Mutating an antibody Fv against a DUF4440 domain-containing protein from Cyclobacteriaceae

Target sequence: MKIFISLLFFFFTASQAYSQSVLPANDVKKAVNKLFEVMESGDRETLSRLLSEDLSYGHSSGLIQSKEAFVDEIIKREPIHLKNIKGREQTVSIVANTAIVRHIFVADGVMPNGEIVPVRIGNCMVWINKEGAWQLLVRQAFKLN

Starting Fv sequence: VH: QVQLVQSGAEVKKPGSSVKVSCKASGGTFKRLLISWVRQAPGQGLEWMGWIIAILRKSNYAQKFQGRVIITADESSNTAYMELNSLKSEDTAVYYCAKDIYNGIPLDKPDYFIILDIWGQGTMVTVSS VL: DIVLTQTPLSLPVSLGDQASISCRSSQSLLHSNGNTYLHWYLQKPGQSPKLLIYKVSKRASGVPDRFSGSGSGTDFTLKISRVEAEDLGVYFCSQSVEDSPKTFGAGTKLELK

Here is the predicted structure of the unmutated complex.
């Protein structure tokens, strides 16, 4: 009798733990996908809500942009407009209120003259959960060999 | 459209230095890739190096390593090429030229040099 | 360094002729991104060089369609279908495919017979 109650209680507790760890990872994946959508569409309001006020946006060139500079570049679509953005081979790791996302960032870079410049770059993102909403705190791109 | 205007002709003695300026207008200077190319009288073209001002990143042809300094001043939209320890064989017309892209993408992993707009050239004569 | 060899070094023509200039590279100019980084410049007498053709076959802005470029790997050709007086000058091929120094061919002088 006592053994069956203990097993039932343990199984219920394990089920909740699984649910909690999987749901935050899925929410982070959704936030990443929404970021890619608004980077293409140029929706300033939605883009700004996905970004921390303390954003550090590092490029594979070595330049680091603040939130305002990054948002302005995306809205102006200069020097390229990114289309078909994908994060290939993506991993998500969550530690407390922090998520580390790694992927191969792939996109079509459309130049003003219509020329397509393919983008393929290593990417590391740090997301923070602030009152139930995930915001991008750090993005660092790097050259792949 | 970007325009590049260079400083005037110079006459120098061997062992001295020259600093040629290249002022850009009509674009976003800090994101331009500016190259320097020289041409000795009656000769072909020789690439010397490039700069991207926003990255504070320069690259030099090995032949000029240790003698050339390429810099940029964002406040004046001007790139500079300084060549030190001048010799008579440094007598040439010196050109600045910008890359075909009017703004270098910050996430582009490689920079390819396709020289779209050229300055008018600066004649540097090295003689005693 | 990648060596570019142009032939001929001098090309006498009559106005209205078709002209063909060759550029051969010491190694492939094909990049792993699928692009080939071979370019053509024209320097008219007393003027700065001007970009004519980039990435083998793409005409720069304002370049007439009588200019065409072709080739792959190590062998490239610039053609002028009907030479006009403003086409006279020195033609340079150039490469920018690698980390190595950017290089130019020695030039081909297009001149009247």
């Amino acid at each position: 009798m006592k053994i069956f109650i203990s097993l039932l209680f343990f199984f219920f507790t394990a089920s909740q733990a699984y649910s909690q760890s999987v749901l935050p990872a899925n929410d982070v994946k959704k936030a990443v996908n929404k970021l890619f959508e608004v980077m293409e569409s140029g929706d300033r309001e939605t883009l700004s809500r996905l970004l921390s006020e303390d954003l550090s946006y590092g490029h594979s060139s070595g330049l680091i942009q603040s939130k305002e500079a990054f948002v302005d570049e995306i809205i102006k679509r200069e020097p390229i407009h990114l289309k078909n953005i994908k994060g290939r081979e993506q991993t998500v790791s969550i530690v407390a209120n922090t998520a580390i996302v790694r992927h191969i960032f792939v996109a079509d870079g459309v130049m003003p003259n219509g020329e397509i410049v393919p983008v393929r770059i290593g990417n590391c993102m740090v997301w923070i959960n602030k009152e139930g909403a995930w915001q991008l705190l750090v993005r660092q791109a790097f050259k792949l060999n | 459209q970007v325009q590049l205007v260079q400083s005037g002709a110079e006459v120098k003695k061997p062992g001295s230095s020259v600093k040629v300026s290249c002022k850009a207008s009509g674009g976003t200077f800090k994101r331009l890739l500016i190259s320097w190319v020289r041409q000795a009288p009656g000769q072909g073209l020789e690439w010397m190096g490039w700069i991207i001002a926003i990255l504070r990143k320069s690259n030099y042809a090995q032949k000029f390593q240790g003698r050339v300094i390429i810099t940029a001043d964002e406040s004046s939209n001007t790139a500079y090429m300084e060549l030190n320890s001048l010799k008579s064989e440094d007598t040439a017309v010196y050109y600045c030229a910008k890359d075909i892209y009017n703004g270098i993408p910050l996430d582009k992993p490689d920079y390819f040099i396709i020289l779209d707009i050229w300055g008018q050239g600066t004649m540097v004569t090295v003689s005693s | 360094d990648i060596v570019l060899t142009q032939t001929p070094l001098s090309l006498p023509v009559s106005l209205g002729d078709q002209a063909s200039i060759s550029c051969r590279s010491s190694q492939s100019l094909l990049h792993s991104n699928g692009n080939t980084y071979l370019h053509w410049y024209l320097q008219k007498p007393g003027q700065s060089p001007k970009l004519l053709i980039y990435k083998v076959s793409k005409r720069a802005s304002g370049v007439p369609d009588r200019f065409s470029g072709s080739g792959s790997g190590t062998d490239f050709t610039l053609k002028i279908s009907r030479v006009e007086a403003e086409d006279l000058g020195v033609y340079f091929c150039s490469q920018s495919v690698e980390d190595s120094p950017k290089t130019f061919g020695a030039g081909t002088k297009l001149e009247l017979k």

The site spans strands bearing target His59, Leu63, Met111, Glu115 and Arg139, loops bearing Ser60, Ser61 and Pro79, and a helix bearing Glu73. Binder residues are marked HC (heavy chain) or LC (light chain), and unmarked residues belong to the target. Numbering runs sequentially along each chain. All structures and binding changes here are computer predictions, with nothing measured in the lab.

The starting Fv is the current lead. What do HC Tyr101His, HC Asp107Asn and LC Tyr54Gly do to it?

Result: Predicted affinity is much lower. The model cannot place this design reliably, so its contacts are unknown. In the lead, HC Asp107 in CDR-H3 forms a salt bridge with Arg139 and hydrogen bonds with His59 and Ser60. Neutral asparagine cannot keep the salt bridge, a plausible cause, though the other mutations may contribute.

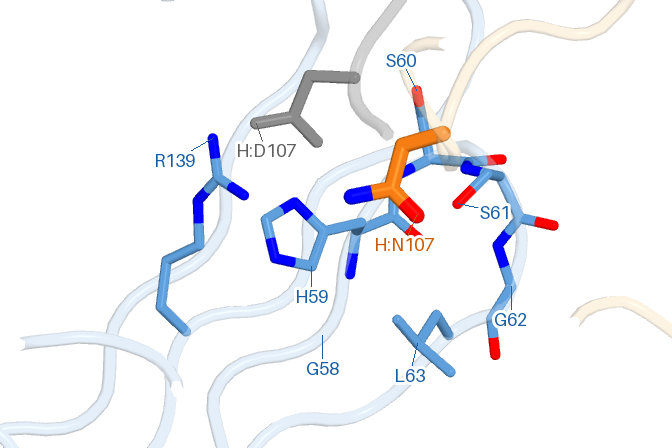
HC Asp107Asn, overlaid on the lead's pose near His59, Ser60 and Arg139, with the old side chain gray, the new one orange and target residues blue. In every panel, a dashed line is a polar contact in that particular model; some don't hold up in repeat predictions, and the text doesn't count them.

How does a design with HC Leu55Asn, HC Gly103Ser and HC Ile104Phe fare?

Result: It is less likely to bind, by the model, and its pose is uncertain. HC Leu55 in CDR-H2 originally rests against Ser61, while the other two positions only graze Pro79. A polar amide may be a poor substitute for that leucine.

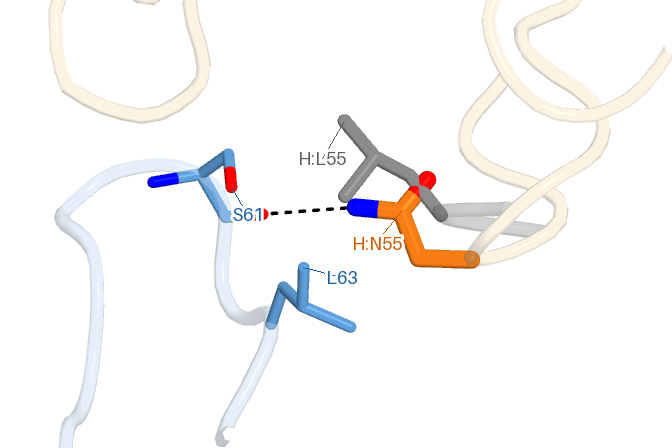
HC Leu55Asn with target Ser61 and Leu63.

What about HC Tyr101Phe, HC Gly103Ala, HC Leu106Met and HC Asp107Asn?

Result: This set is predicted to be severely damaging, leaving no dependable pose. It alters HC Leu106, which lies against His59 and Leu63, and again removes the charge facing Arg139. Either could matter.

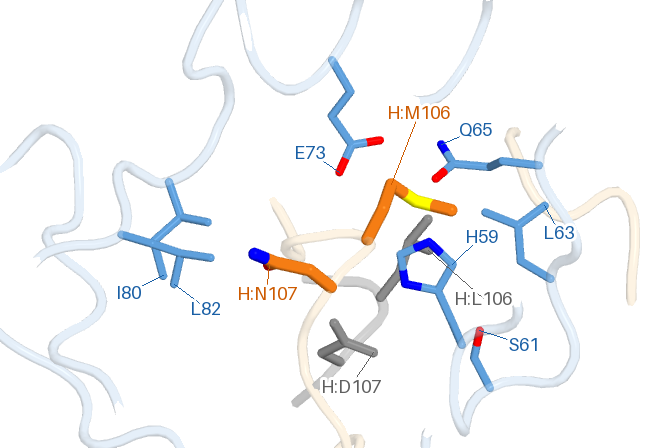
HC Leu106Met and HC Asp107Asn near target His59, Ser61 and Leu63.

What happens with HC Pro105Ile alone?

Result: It is predicted to be tolerated, with no clear gain. The proline contacts Pro79 and Ile80, whereas isoleucine reaches Ile80, Met111 and Val117. One set of nonpolar contacts seems to replace another. The lead keeps proline.

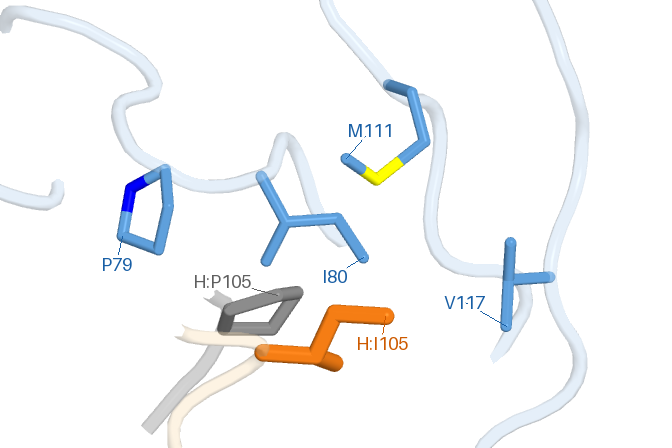
HC Pro105Ile with target Pro79, Ile80, Met111 and Val117.

How do HC Tyr101Phe, HC Pro105Met, HC Leu106Asn and LC Tyr54Phe act together?

Result: Predicted affinity is lower, and the model settles on no trustworthy pose. Asparagine puts a polar group where HC Leu106 packs, and HC Phe101 lacks the hydroxyl for a hydrogen bond to Glu115. Their effects cannot be separated.

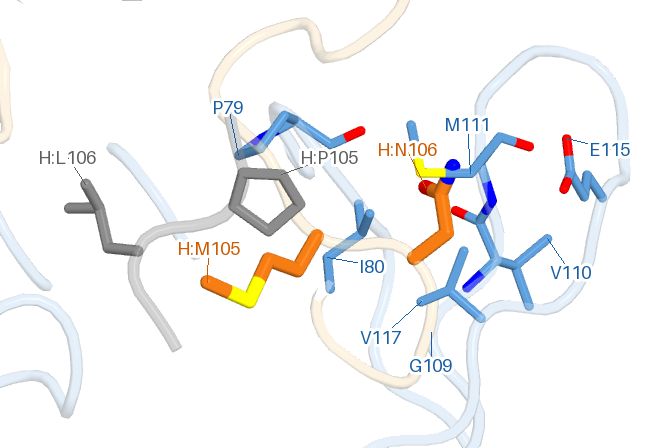
HC Leu106Asn and HC Pro105Met, overlaid on the lead's pose near target Pro79, Ile80 and Met111.

What does HC Gly103Trp do?

Result: Predicted affinity is about the same. Glycine only brushes Pro79, while tryptophan lies against Glu78 and Pro79. There appears to be room here, but filling it brings no benefit, and the lead is unchanged.

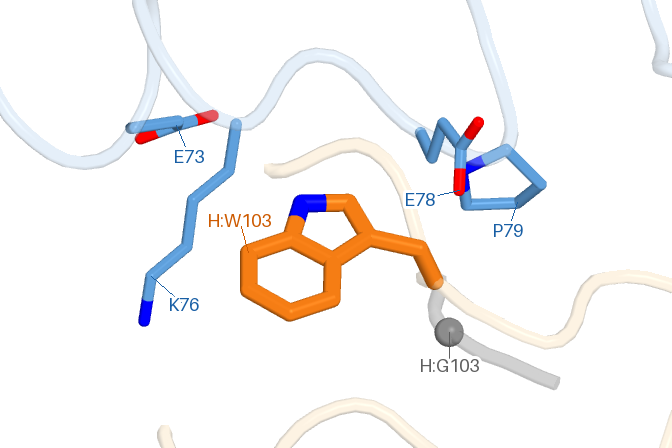
HC Gly103Trp with target Glu78 and Pro79.

What follows from HC Arg31Tyr, in CDR-H1?

Result: This mutation is predicted to be highly advantageous, and the design becomes the current lead. Arginine forms a salt bridge with Glu73. Tyrosine hydrogen bonds to it instead and packs against Glu73, Glu78 and Pro79, while HC Thr28 gains a hydrogen bond to Glu78. A ring with a polar tip apparently suits this patch better than a flexible charged chain.

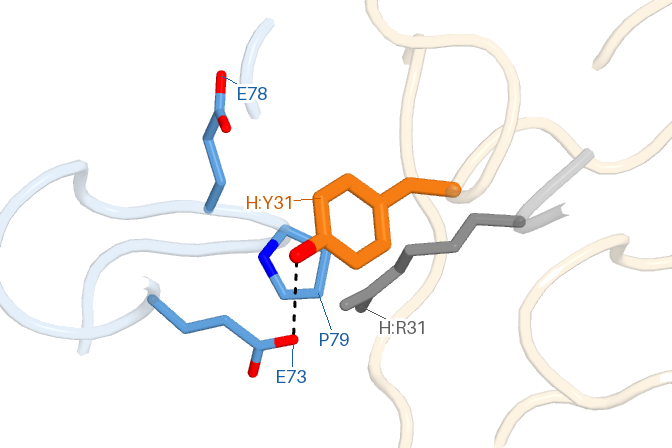
HC Arg31Tyr with target Glu73, Glu78 and Pro79.

What do HC Tyr101Phe, HC Lys108Asn and HC Asp110Phe do to this lead?

Result: The design is far more likely to bind, by the model, and all three carry forward. HC Phe101 keeps the tyrosine's packing on Met111 and Glu115 and its backbone hydrogen bond with Asn113. Where lysine made only glancing contact, HC Asn108 hydrogen bonds to Ser60 and packs on Ile121, although HC Asp107 loses its backbone bond to Ser60. HC Phe110 trades a salt bridge with Lys143 for nonpolar contact with Met111 and Val117. The new contacts suggest HC Asn108 and HC Phe110 as the source of the gain, but neither is isolated here.

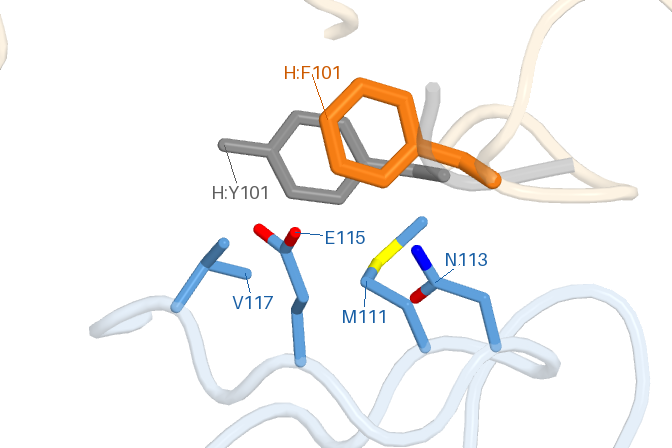
HC Tyr101Phe with target Met111, Asn113, Glu115 and Val117.

How does the combination of HC Tyr31Glu, HC Ile100Val, HC Gly103Leu and HC Pro109Ser fare?

Result: Predicted affinity falls sharply, with no reliable pose. Glutamate replaces the HC Tyr31 ring with a negative charge near Glu73 and Glu78, so repulsion is a reasonable suspect. Replacing HC Pro109, which rests on Ser61, could also loosen the loop.

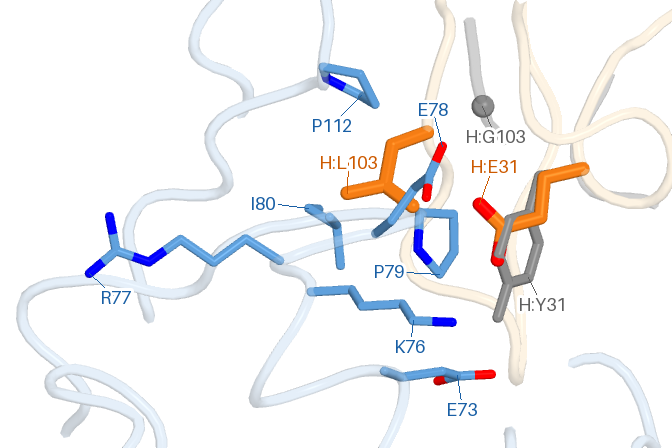
HC Tyr31Glu and HC Gly103Leu, overlaid on the lead's pose near target Glu73, Glu78 and Pro79.

What about LC Ser100Gly, in CDR-L3?

Result: The model predicts that it is tolerated, with essentially no change. Neither residue makes lasting contact with the target, and the lead keeps serine.

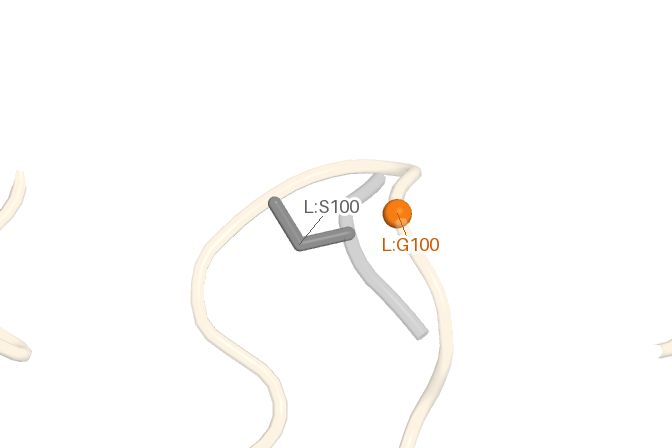
LC Ser100Gly, with no target residue close enough to be drawn.

What happens with HC Gly103His?

Result: The design is much less likely to bind, by the model. Glycine skims Pro79, Met111 and Pro112, whereas histidine presses against Glu78 and Pro79. The pose moves, and despite new contacts elsewhere, HC Tyr31 loses Glu73 and HC Thr28 loses Glu78. The larger tryptophan is tolerated in the starting Fv, so size alone is no explanation. Perhaps a side chain here now competes with HC Tyr31 for the same patch.

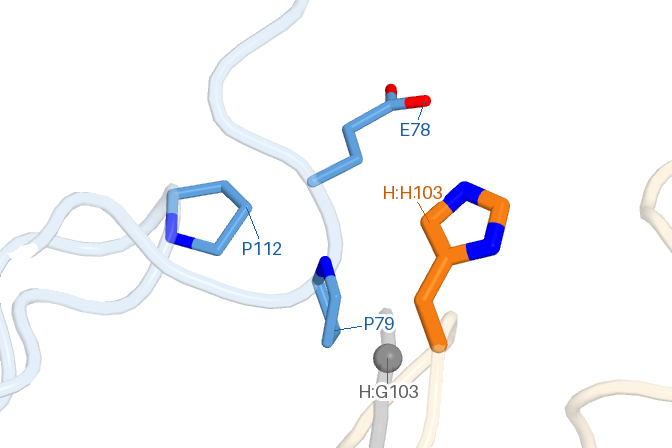
HC Gly103His with target Glu78, Pro79 and Pro112.

How do HC Ile100Val, HC Phe101Tyr, HC Ile113Leu and LC Lys55Arg act together?

Result: Predicted affinity is higher, making this the current lead. HC Val100 gains a backbone hydrogen bond to Asn113, which isoleucine hardly touches. HC Tyr101 keeps the phenylalanine's contacts, and HC Leu113 stays clear of the target. LC Arg55 preserves the salt bridge with Glu115, and framework residue LC Tyr54 now packs on that glutamate. A closer fit around this loop may explain the gain, with no single mutation earning the credit.

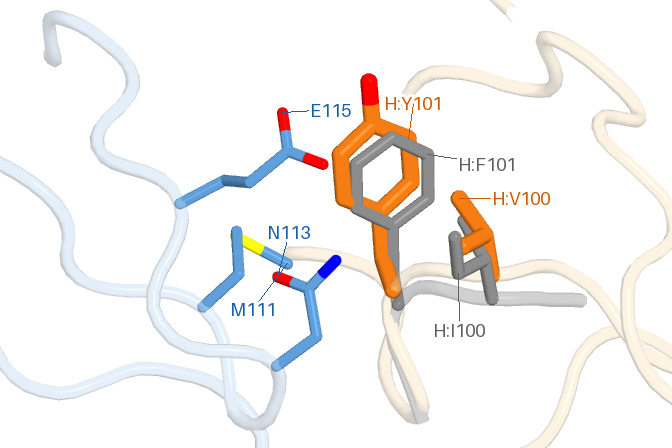
HC Phe101Tyr and HC Ile100Val with target Met111, Asn113 and Glu115.

What does HC Phe110Ile do?

Result: It is predicted to be damaging. Phenylalanine covers Met111 and Val117, but isoleucine makes no steady contact, and HC Val100 loses its bond to Asn113. Being nonpolar seems insufficient without the ring's reach.

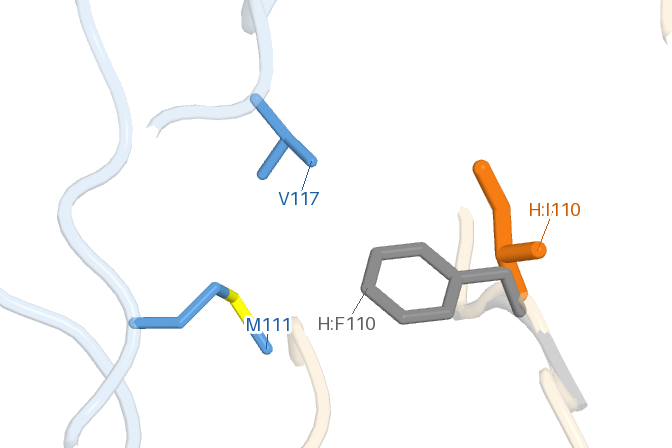
HC Phe110Ile with target Met111 and Val117.

What follows from HC Asn108Val?

Result: Predicted affinity is far lower. Asparagine hydrogen bonds to Ser60 and the Arg120 backbone and packs on Ile121, while valine only packs on Val119. HC Asp107 regains its backbone bond to Ser60, but HC Pro109 loses Ser61 and HC Phe110 loses Met111. The amide probably holds this stretch of CDR-H3 in place.

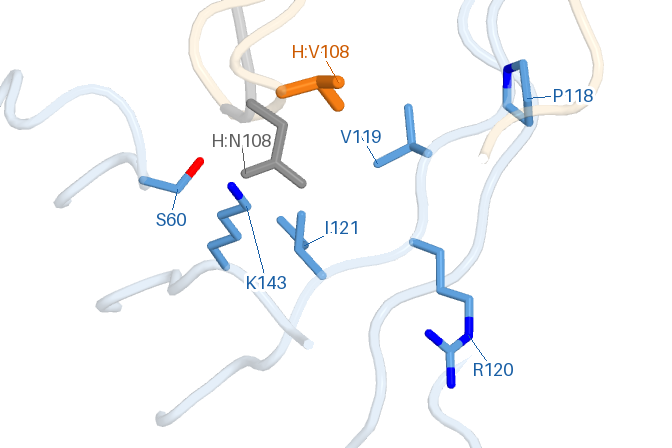
HC Asn108Val with target Ser60, Val119, Arg120 and Ile121.

How does a design with HC Thr28Asp, HC Tyr101Leu, HC Leu106Ile and HC Phe110His fare?

Result: By the model, it is far less likely to bind. HC Asp28 loses the hydrogen bond to Glu78, and HC Leu101 retains only Met111. HC Ile106 keeps His59 and Ser61 but loses Leu63 and Pro79. HC His110 leaves the target, and HC Tyr31 lets go of both glutamates. With losses so widespread, blame cannot be assigned.

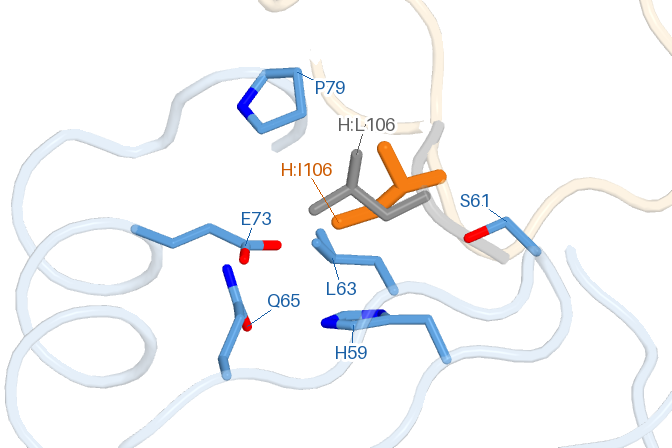
HC Leu106Ile with target His59, Ser61, Leu63 and Pro79.

What about HC Leu55Met?

Result: The predicted effect is severely damaging. Leucine packs on Ser61 and Leu63, methionine on Ser61 alone. The pose shifts, HC Val100 and HC Tyr101 lose their bonds to Asn113, and HC Pro105 loses Ile80. Leucine's branched shape may help seat the whole Fv, which would also fit the earlier design containing asparagine here.

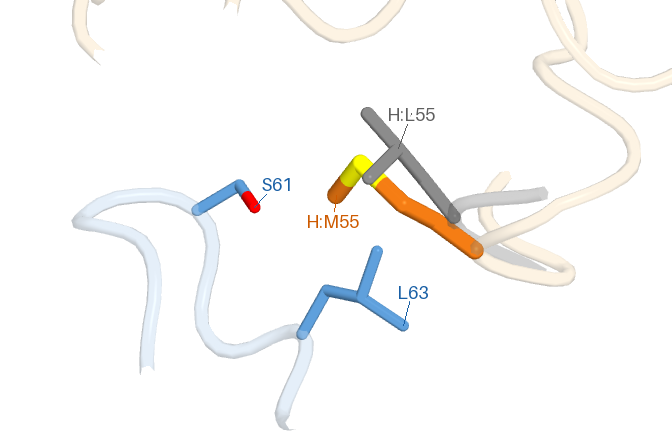
HC Leu55Met with target Ser61 and Leu63.

The best design overall carries HC Arg31Tyr, HC Ile100Val, HC Lys108Asn, HC Asp110Phe, HC Ile113Leu and LC Lys55Arg, with HC Tyr101 restored. Its interface is modelled with confidence, and its predicted affinity is far above that of the start.

Final Fv sequence: VH: QVQLVQSGAEVKKPGSSVKVSCKASGGTFKYLLISWVRQAPGQGLEWMGWIIAILRKSNYAQKFQGRVIITADESSNTAYMELNSLKSEDTAVYYCAKDVYNGIPLDNPFYFLILDIWGQGTMVTVSS VL: DIVLTQTPLSLPVSLGDQASISCRSSQSLLHSNGNTYLHWYLQKPGQSPKLLIYRVSKRASGVPDRFSGSGSGTDFTLKISRVEAEDLGVYFCSQSVEDSPKTFGAGTKLELK

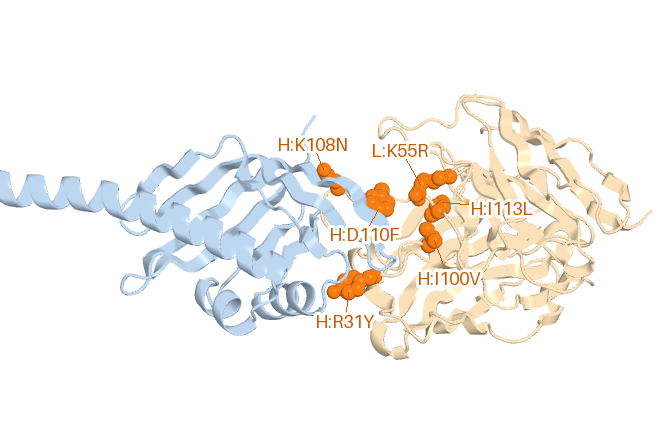
The final complex, with the target pale blue, the binder pale orange and side chains that differ from the start as orange spheres.

For this target, the predictions favor HC Tyr31 against Glu73, Glu78 and Pro79, HC Leu55 against Ser61 and Leu63, the amide of HC Asn108 at Ser60 and Arg120, and the ring of HC Phe110 over Met111 and Val117. Single mutations support each of these. With weaker evidence, they favor nonpolar HC Leu106 by His59, acidic HC Asp107 facing Arg139, an aromatic ring at HC position 101 by Met111, and a positive charge at LC position 55 facing Glu115.

They argue against acidic side chains near Glu73 and Glu78, crowding HC Tyr31 from HC position 103, and assuming that one hydrophobic residue can stand in for another at HC positions 55 and 110.